# Nanobody design against an Actinomadura Excalibur calcium-binding domain-containing protein

Target sequence: MRTSLLVIAALAASLTACGTSEEDKIVVKNLKQPGSSRTYKAVRDGAASTKREIGGYDCAKFAASIAHDVEFPAGKDLYIKACEEGQKQVD

Starting nanobody, numbered sequentially along the chain: QVQLQESGGGLEQAGDSLRLSCAASGLTLSSYSLGWFRQAPGKEREFVAYIASRGGFTYYTNSVKGRFTISRDNAKNTVYLQMNSLKPEDTAVYYCARDRFPTIFFFPDDYAYWGQGTQVTVSS

Co-folded model of the target and the binder:
Amino acid sequence: MRTSLLVIAALAASLTACGTSEEDKIVVKNLKQPGSSRTYKAVRDGAASTKREIGGYDCAKFAASIAHDVEFPAGKDLYIKACEEGQKQVD
Amino acid sequence: QVQLQESGGGLEQAGDSLRLSCAASGLTLSSYSLGWFRQAPGKEREFVAYIASRGGFTYYTNSVKGRFTISRDNAKNTVYLQMNSLKPEDTAVYYCARDRFPTIFFFPDDYAYWGQGTQVTVSS
Repeated sequence: MRTSLLVIAALAASLTACGTSEEDKIVVKNLKQPGSSRTYKAVRDGAASTKREIGGYDCAKFAASIAHDVEFPAGKDLYIKACEEGQKQVD
Repeated sequence: QVQLQESGGGLEQAGDSLRLSCAASGLTLSSYSLGWFRQAPGKEREFVAYIASRGGFTYYTNSVKGRFTISRDNAKNTVYLQMNSLKPEDTAVYYCARDRFPTIFFFPDDYAYWGQGTQVTVSS
């Protein structure tokens, strides 16, 4: 029962810091409604919900279809990554 | 003032076709993505079809793929939903909506401006 508390604490802190930082990044902003944006987490979770409820879609093609209406403040690739990660969570 | 108006609903028999229209005033529809949604009695409003502002991207819920087609006519500032091979489970009030945030999805919460709806009833 004397599992090293330092090893567990270090692992937990490392995982928490990494995941929390990326998940909170703003990856898409609405150019037609200033102040409206979505985080990496919101895009990923929304894509998972969409695939679960109504089916999958091509994240890159969709991103291209909205590119004139939005800004990708962390790059289009990060938006697509979040979308694809969400869809991978659903078989 | 932005307003969306659906039309073309009615009473149909299973297997019939019907075309719904969504016309706008106060905005140019070709600049916006639009969604069609429907709400059956006692159910939540659900996604039916989506058309992007550009690039020809469309998307359909699984239950209507191959039967429904969304399209736009920019000269008439109108978006259409062509509904073929109607089934009793297609019975609902149909709404068009303009995106609030052209993003992620296909959920009602992502849409800002809604029409008042048009009733489609399909008897067996």

All structures and outcomes here are computed predictions, and none has been tested experimentally.

1. F57N in binder CDR2, with P102V and I104T in CDR3, leaves predicted affinity about the same. N57 keeps target S65 but gives up K61 and F62, V102 loses target N30, and T104 retains only target G46. New contacts, including binder Y59 against target F62, may compensate. The starting design remains the parent.

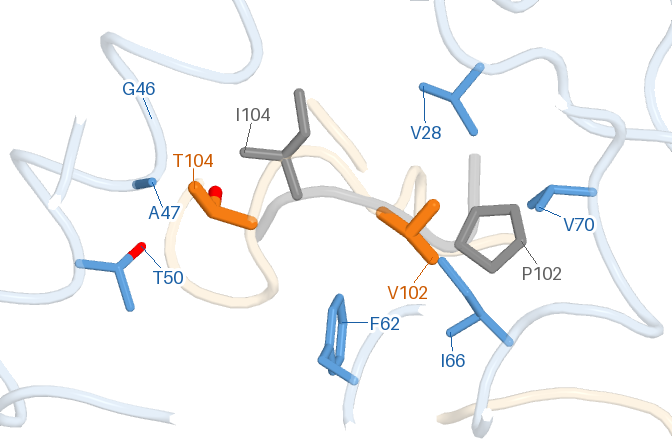
P102V and I104T near target G46, I66 and V70, with the old binder laid onto the new pose, old side chains gray, new ones orange and target residues blue. In every panel, a dashed line is a polar contact in that particular model; some don't hold up in repeat predictions, and the text doesn't count them.

2. With T103G and I104L in CDR3, the binder is predicted to bind better. T103 only grazed the target, so glycine sacrifices little. Leucine at 104 trades target V43 and G46 for V28 and Y79 while staying against R38. It may fit this largely nonpolar patch better, or glycine may ease the loop's turn. The gain comes despite losing the salt bridge from binder D110 to target R38, and this variant becomes the parent.

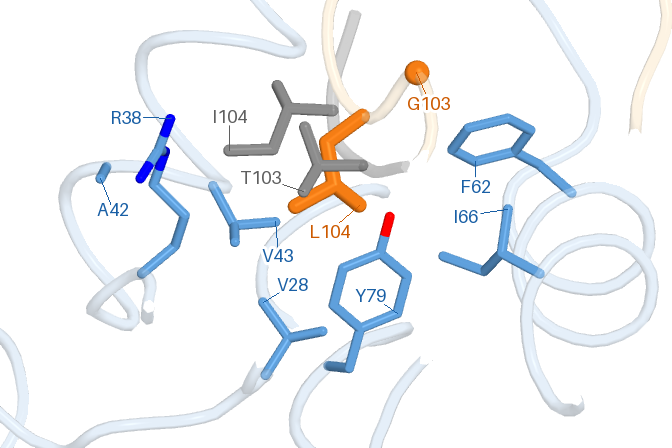
I104L and T103G with target V28, R38, V43 and Y79.

3. A52S and R54L in CDR2, plus F101P in CDR3, give a poorer predicted binder. Position 52 stays marginal, and leucine lies against target H68 as arginine did. F101 covered target V28 to N30 and S36 to R38, whereas proline reaches only N30, adding a backbone hydrogen bond there as binder R100 loses its own. The reduced coverage may matter in this setting. The parent is kept.

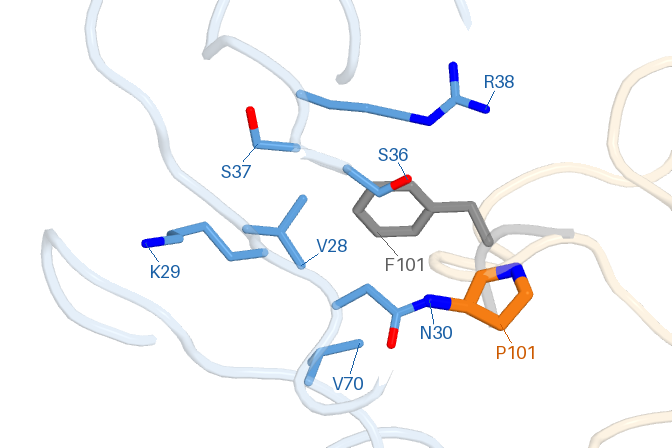
F101P with target V28 to N30 and S36 to R38.

4. The CDR2 pair R54P and F57H underperforms in silico and is dropped. In the parent, binder R54 and F57 rest along a target helix, on H68 and on K61, F62 and S65 respectively. The variant has no reliable modelled pose, so what replaces those contacts is unknown.

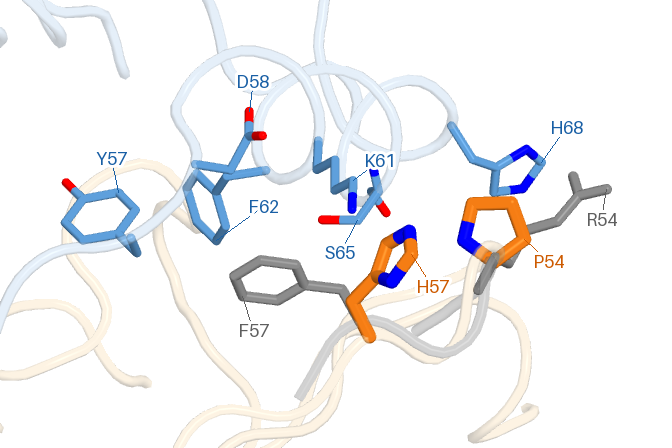
F57H and R54P with target K61, F62, S65 and H68.

5. Predicted affinity is lower with R100Q, P102G and F105P, all in CDR3. Q100 preserves the backbone hydrogen bond to target N30, but G102 loses proline's packing on target N30 and D69. P105 meets only target F62, where phenylalanine covered R38, A42, V43 and G46, and the pose shifts. Moving a proline along the loop may reshape it. None of these edits is kept.

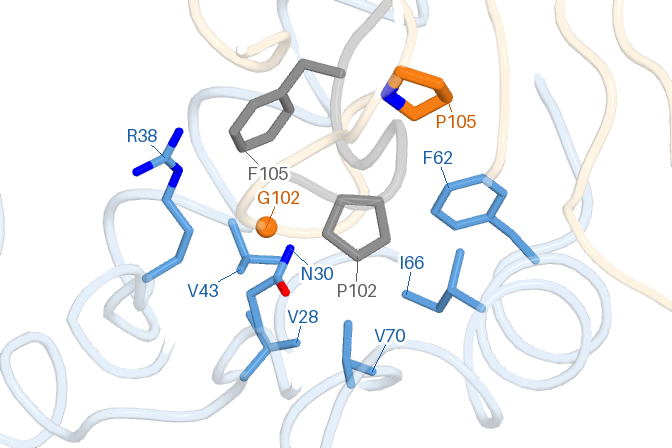
F105P and P102G with target N30, R38, V43 and F62.

6. F57Y in CDR2, together with F101P and P102G in CDR3, is computed to be strongly unfavorable. The replaced residues supplied packing on both the target's K61 to S65 helix and the region around its N30. No dependable pose emerges, leaving the cause unresolved, and the parent stands.

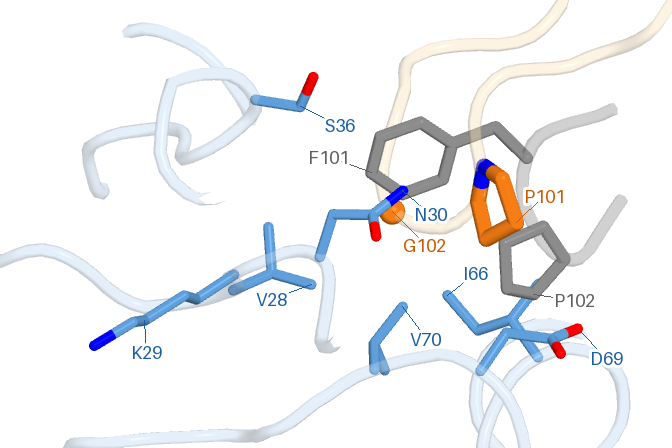
F101P and P102G with target V28, N30, S36 and D69.

7. Combining F101P and F106N in CDR3 makes predicted affinity much higher. The pose shifts: the P101 backbone hydrogen-bonds to target N30 and S36, its ring meets D69, and binder P102 settles on target V28, S36 and S37. F106 lay against target T50, Y57 and F62; asparagine instead hydrogen-bonds to T50 and E53, a good use of an amide beside polar helix residues. F101P also appears in the poorer variants 3 and 6, so its value probably depends on the accompanying residues. Both edits enter the parent.

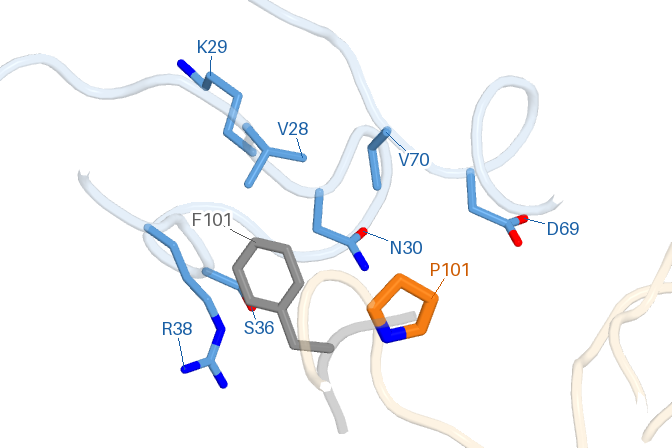
F101P with target N30, S36, R38 and D69.

8. S53R and F57Y in CDR2 are predicted to make binding worse. R53 forms a salt bridge with target D69, which serine hardly reached, but tyrosine at 57 keeps only target K61 and loses F62 and S65. An exposed salt bridge may not repay the lost aromatic packing. The parent is unchanged.

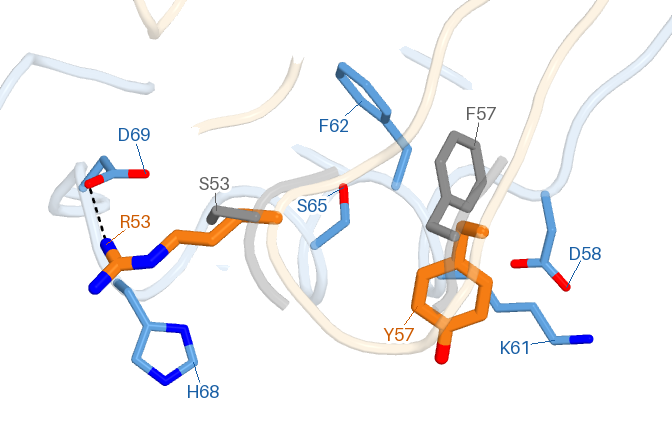
F57Y and S53R with target K61, F62, S65 and D69.

9. Pairing S53R in CDR2 with F105P in CDR3 also lowers predicted affinity. Here R53 hydrogen-bonds to target H68, while binder R54 loses its packing there. In the parent's pose, F105 spans target T50, I54, Y57 and F62; proline retains just F62 and is probably too small for this hydrophobic patch. Both edits are discarded.

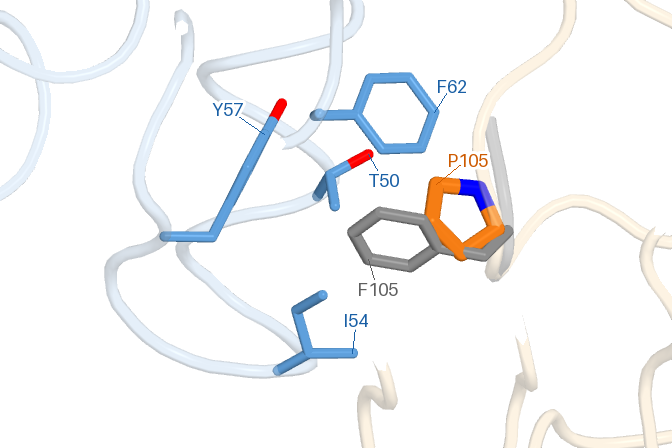
F105P with target T50, I54, Y57 and F62.

10. S31I in CDR1 and Y50N in CDR2 yield a much poorer predicted binder. Position 31 stays at the fringe with either side chain. Binder Y50 rested against target F62, whereas asparagine makes no lasting contact. Losing that aromatic pairing is the likelier cause, although the edits are not separated. The parent is retained.

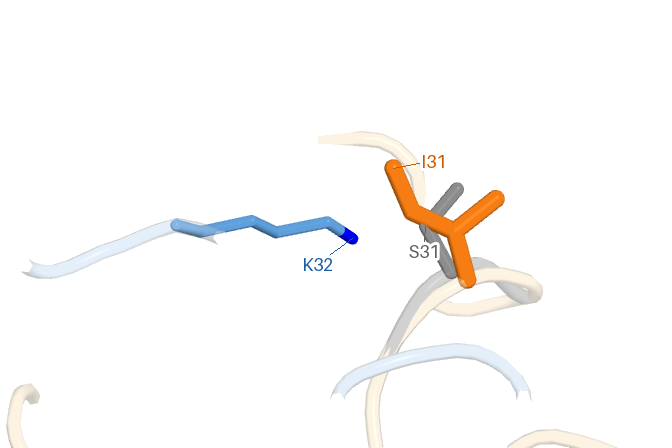
S31I beside target K32.

11. The variant carrying S53T and R54S in CDR2 is predicted to bind worse. Threonine skims target S65 and D69 just as serine did. Shortening R54 removes its packing on target H68 and leaves only glancing contact with A64 and S65, which may explain the decline. Neither edit goes forward.

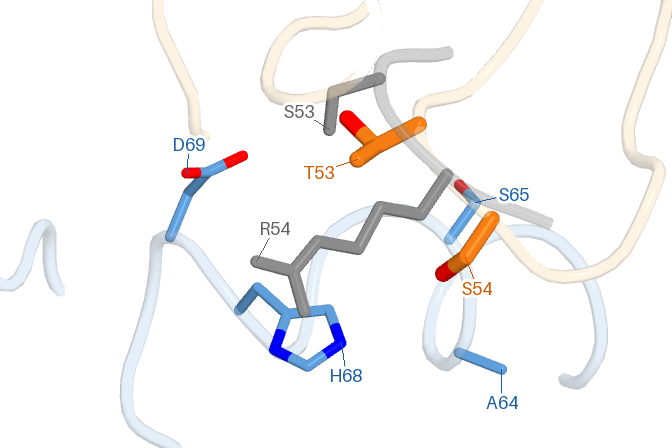
S53T and R54S with target A64, S65, H68 and D69.

12. P101F and P102G in CDR3 underperform by a wide margin in silico. The restored phenylalanine lies on target S36 and R38 but lacks P101's backbone hydrogen bonds to N30 and S36. Glycine forfeits P102's packing on target V28 and S36 to R38, along with a backbone hydrogen bond to R38. The consecutive prolines plausibly hold the loop in shape against these strands, and the parent keeps them.

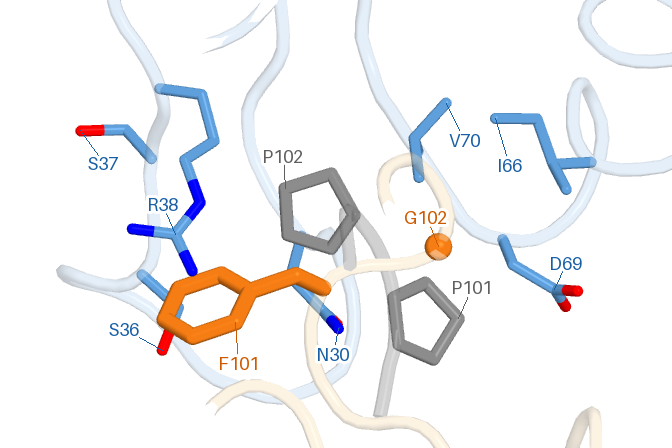
P102G and P101F with target N30, S36, S37 and R38.

13. With R54L and F57Y in CDR2, predicted affinity is much lower. Leucine keeps target H68 and adds S65, but tyrosine again loses target F62. The pose shifts, and binder P101 loses its hold on target N30 and D69, suggesting that CDR2 edits can unseat CDR3. The parent stays.

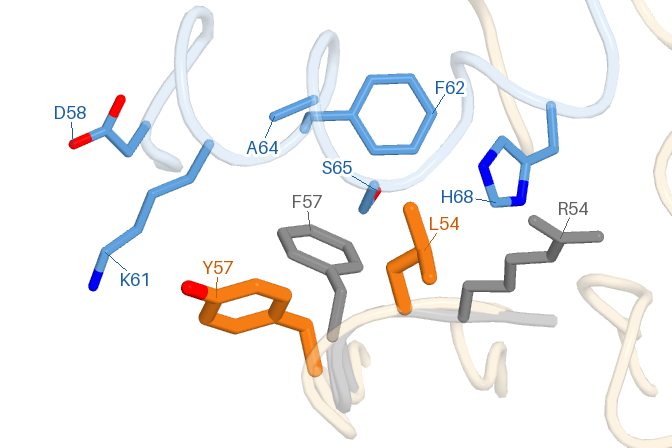
F57Y and R54L with target K61, F62, S65 and H68.

14. Y59V in CDR2, with D99Y and R100Q in CDR3, is predicted to bind far better. Valine gives up Y59's packing and hydrogen bonds along target I54 to Y57, while binder framework residues N62 and K65 gain contacts with target I54. Y99 only brushes target F62 and I66, and Q100 makes no stable contact. These contacts do not explain so large a gain; removing two charges from the loop may contribute. All three edits join the parent.

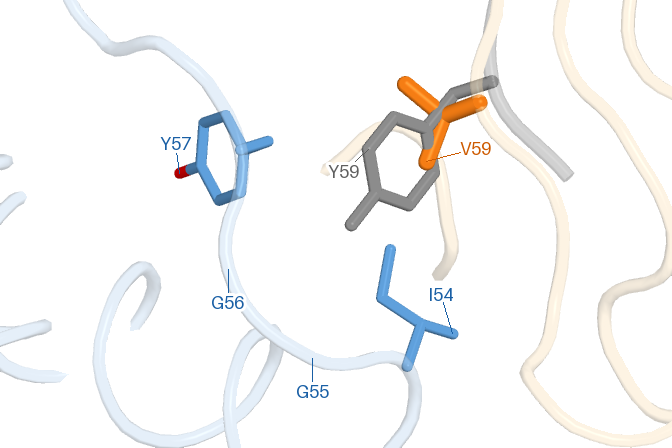
Y59V with target I54, G55, G56 and Y57.

15. G103R and N106T in CDR3 are computed to be unfavorable. Arginine brings a positive charge close to target R38, where glycine made little contact, and binder D110 loses the salt bridge it makes with R38 in the parent. T106 keeps the hydrogen bond to target T50 but not to E53. Either repulsion or the missing bond could be responsible, and the variant is set aside.

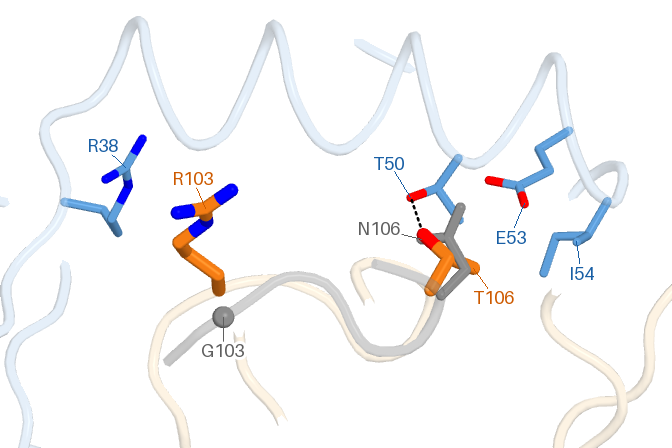
N106T and G103R with target R38, T50, E53 and I54.

16. Y99L and F105L in CDR3 make no appreciable difference to predicted affinity. L99 presses on target F62, which tyrosine only grazed. L105 keeps target Y57 and F62 but releases T50 and I54, while binder Y50 gains a hydrogen bond to target S65. Gains and losses appear to balance, so the parent carries on.

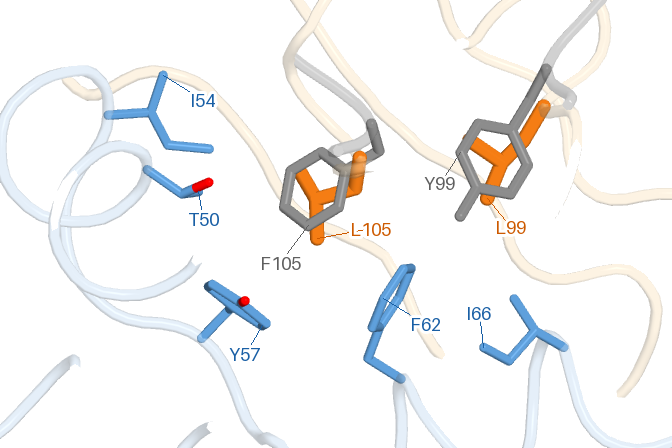
F105L and Y99L with target T50, I54, Y57 and F62.

17. Three CDR2 edits, Y50G, F57W and V59Y, produce a poorer predicted binder. Y59 regains packing on target I54 and Y57. However, G50 makes no consistent contact, and W57 lies on target K61, A64 and S65, so both positions let go of target F62. That loss may outweigh the additions. The parent is kept.

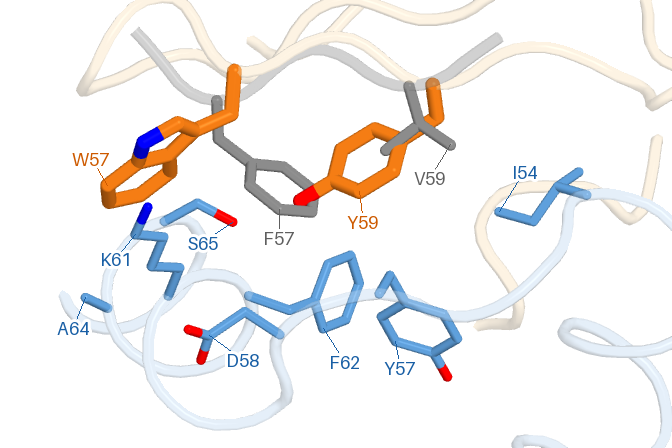
F57W and V59Y with target I54, Y57, K61, F62 and S65.

18. F57K in CDR2, with G103L and N106D in CDR3, is predicted to bind much worse and is rejected. The pose is too uncertain to assign contacts. In the parent, binder F57 rests on target K61 and F62, G103 is near target R38, and N106 hydrogen-bonds to target T50 and E53. Lysine near K61 and aspartate near E53 would both risk like-charge repulsion, and leucine may crowd the loop.

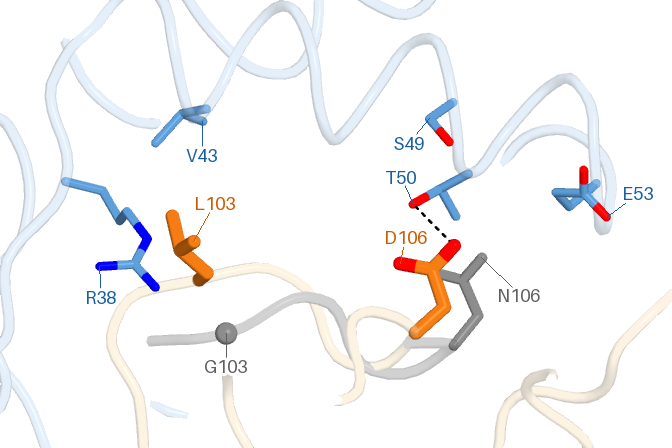
N106D and G103L with target R38, V43, T50 and E53.

Variant 14 is the best design overall, with a confidently modelled interface and much higher predicted affinity than the start. It carries Y59V, D99Y, R100Q, F101P, T103G, I104L and F106N.

Final sequence: QVQLQESGGGLEQAGDSLRLSCAASGLTLSSYSLGWFRQAPGKEREFVAYIASRGGFTVYTNSVKGRFTISRDNAKNTVYLQMNSLKPEDTAVYYCARYQPPGLFNFPDDYAYWGQGTQVTVSS

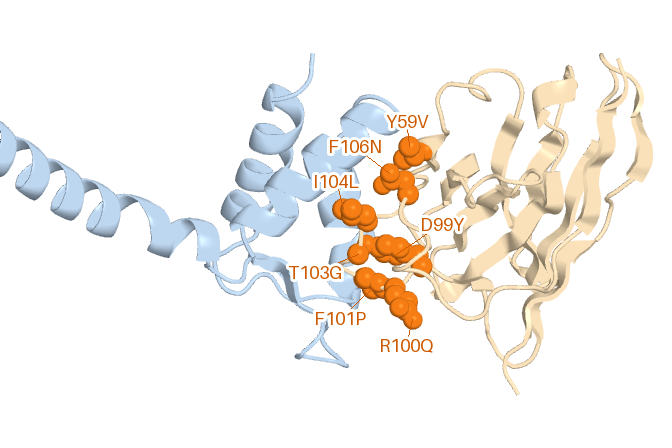
The final complex, with the target pale blue, the binder pale orange and side chains that differ from the start as orange spheres.

The predictions favor hydrophobic cover of target F62 and its neighbors, supplied by binder Y50, F57 and F105. Leucine at 105 is tolerated alongside Y99L, and asparagine at 57 is tolerated in an early combination. Target I54 is held by binder F105 and framework F47, N62 and K65. On the target's strands and the adjoining N30 loop, the predictions favor the compact P101 and P102 pair, followed by glycine at 103 and leucine at 104. The preferred polar partners are binder N106 for target T50 and E53, R54 for target H68, and D110 for target R38.

The predictions argue against glycine at binder 102, proline at 105, small residues at 50, replacing R54, arginine at 53, and tyrosine or tryptophan at 57. They also discourage bulk at 103 and placing like charges beside target R38, E53 or K61. Every variant combines edits, so these preferences are inferences, and an edit such as F101P can fare very differently with different partners.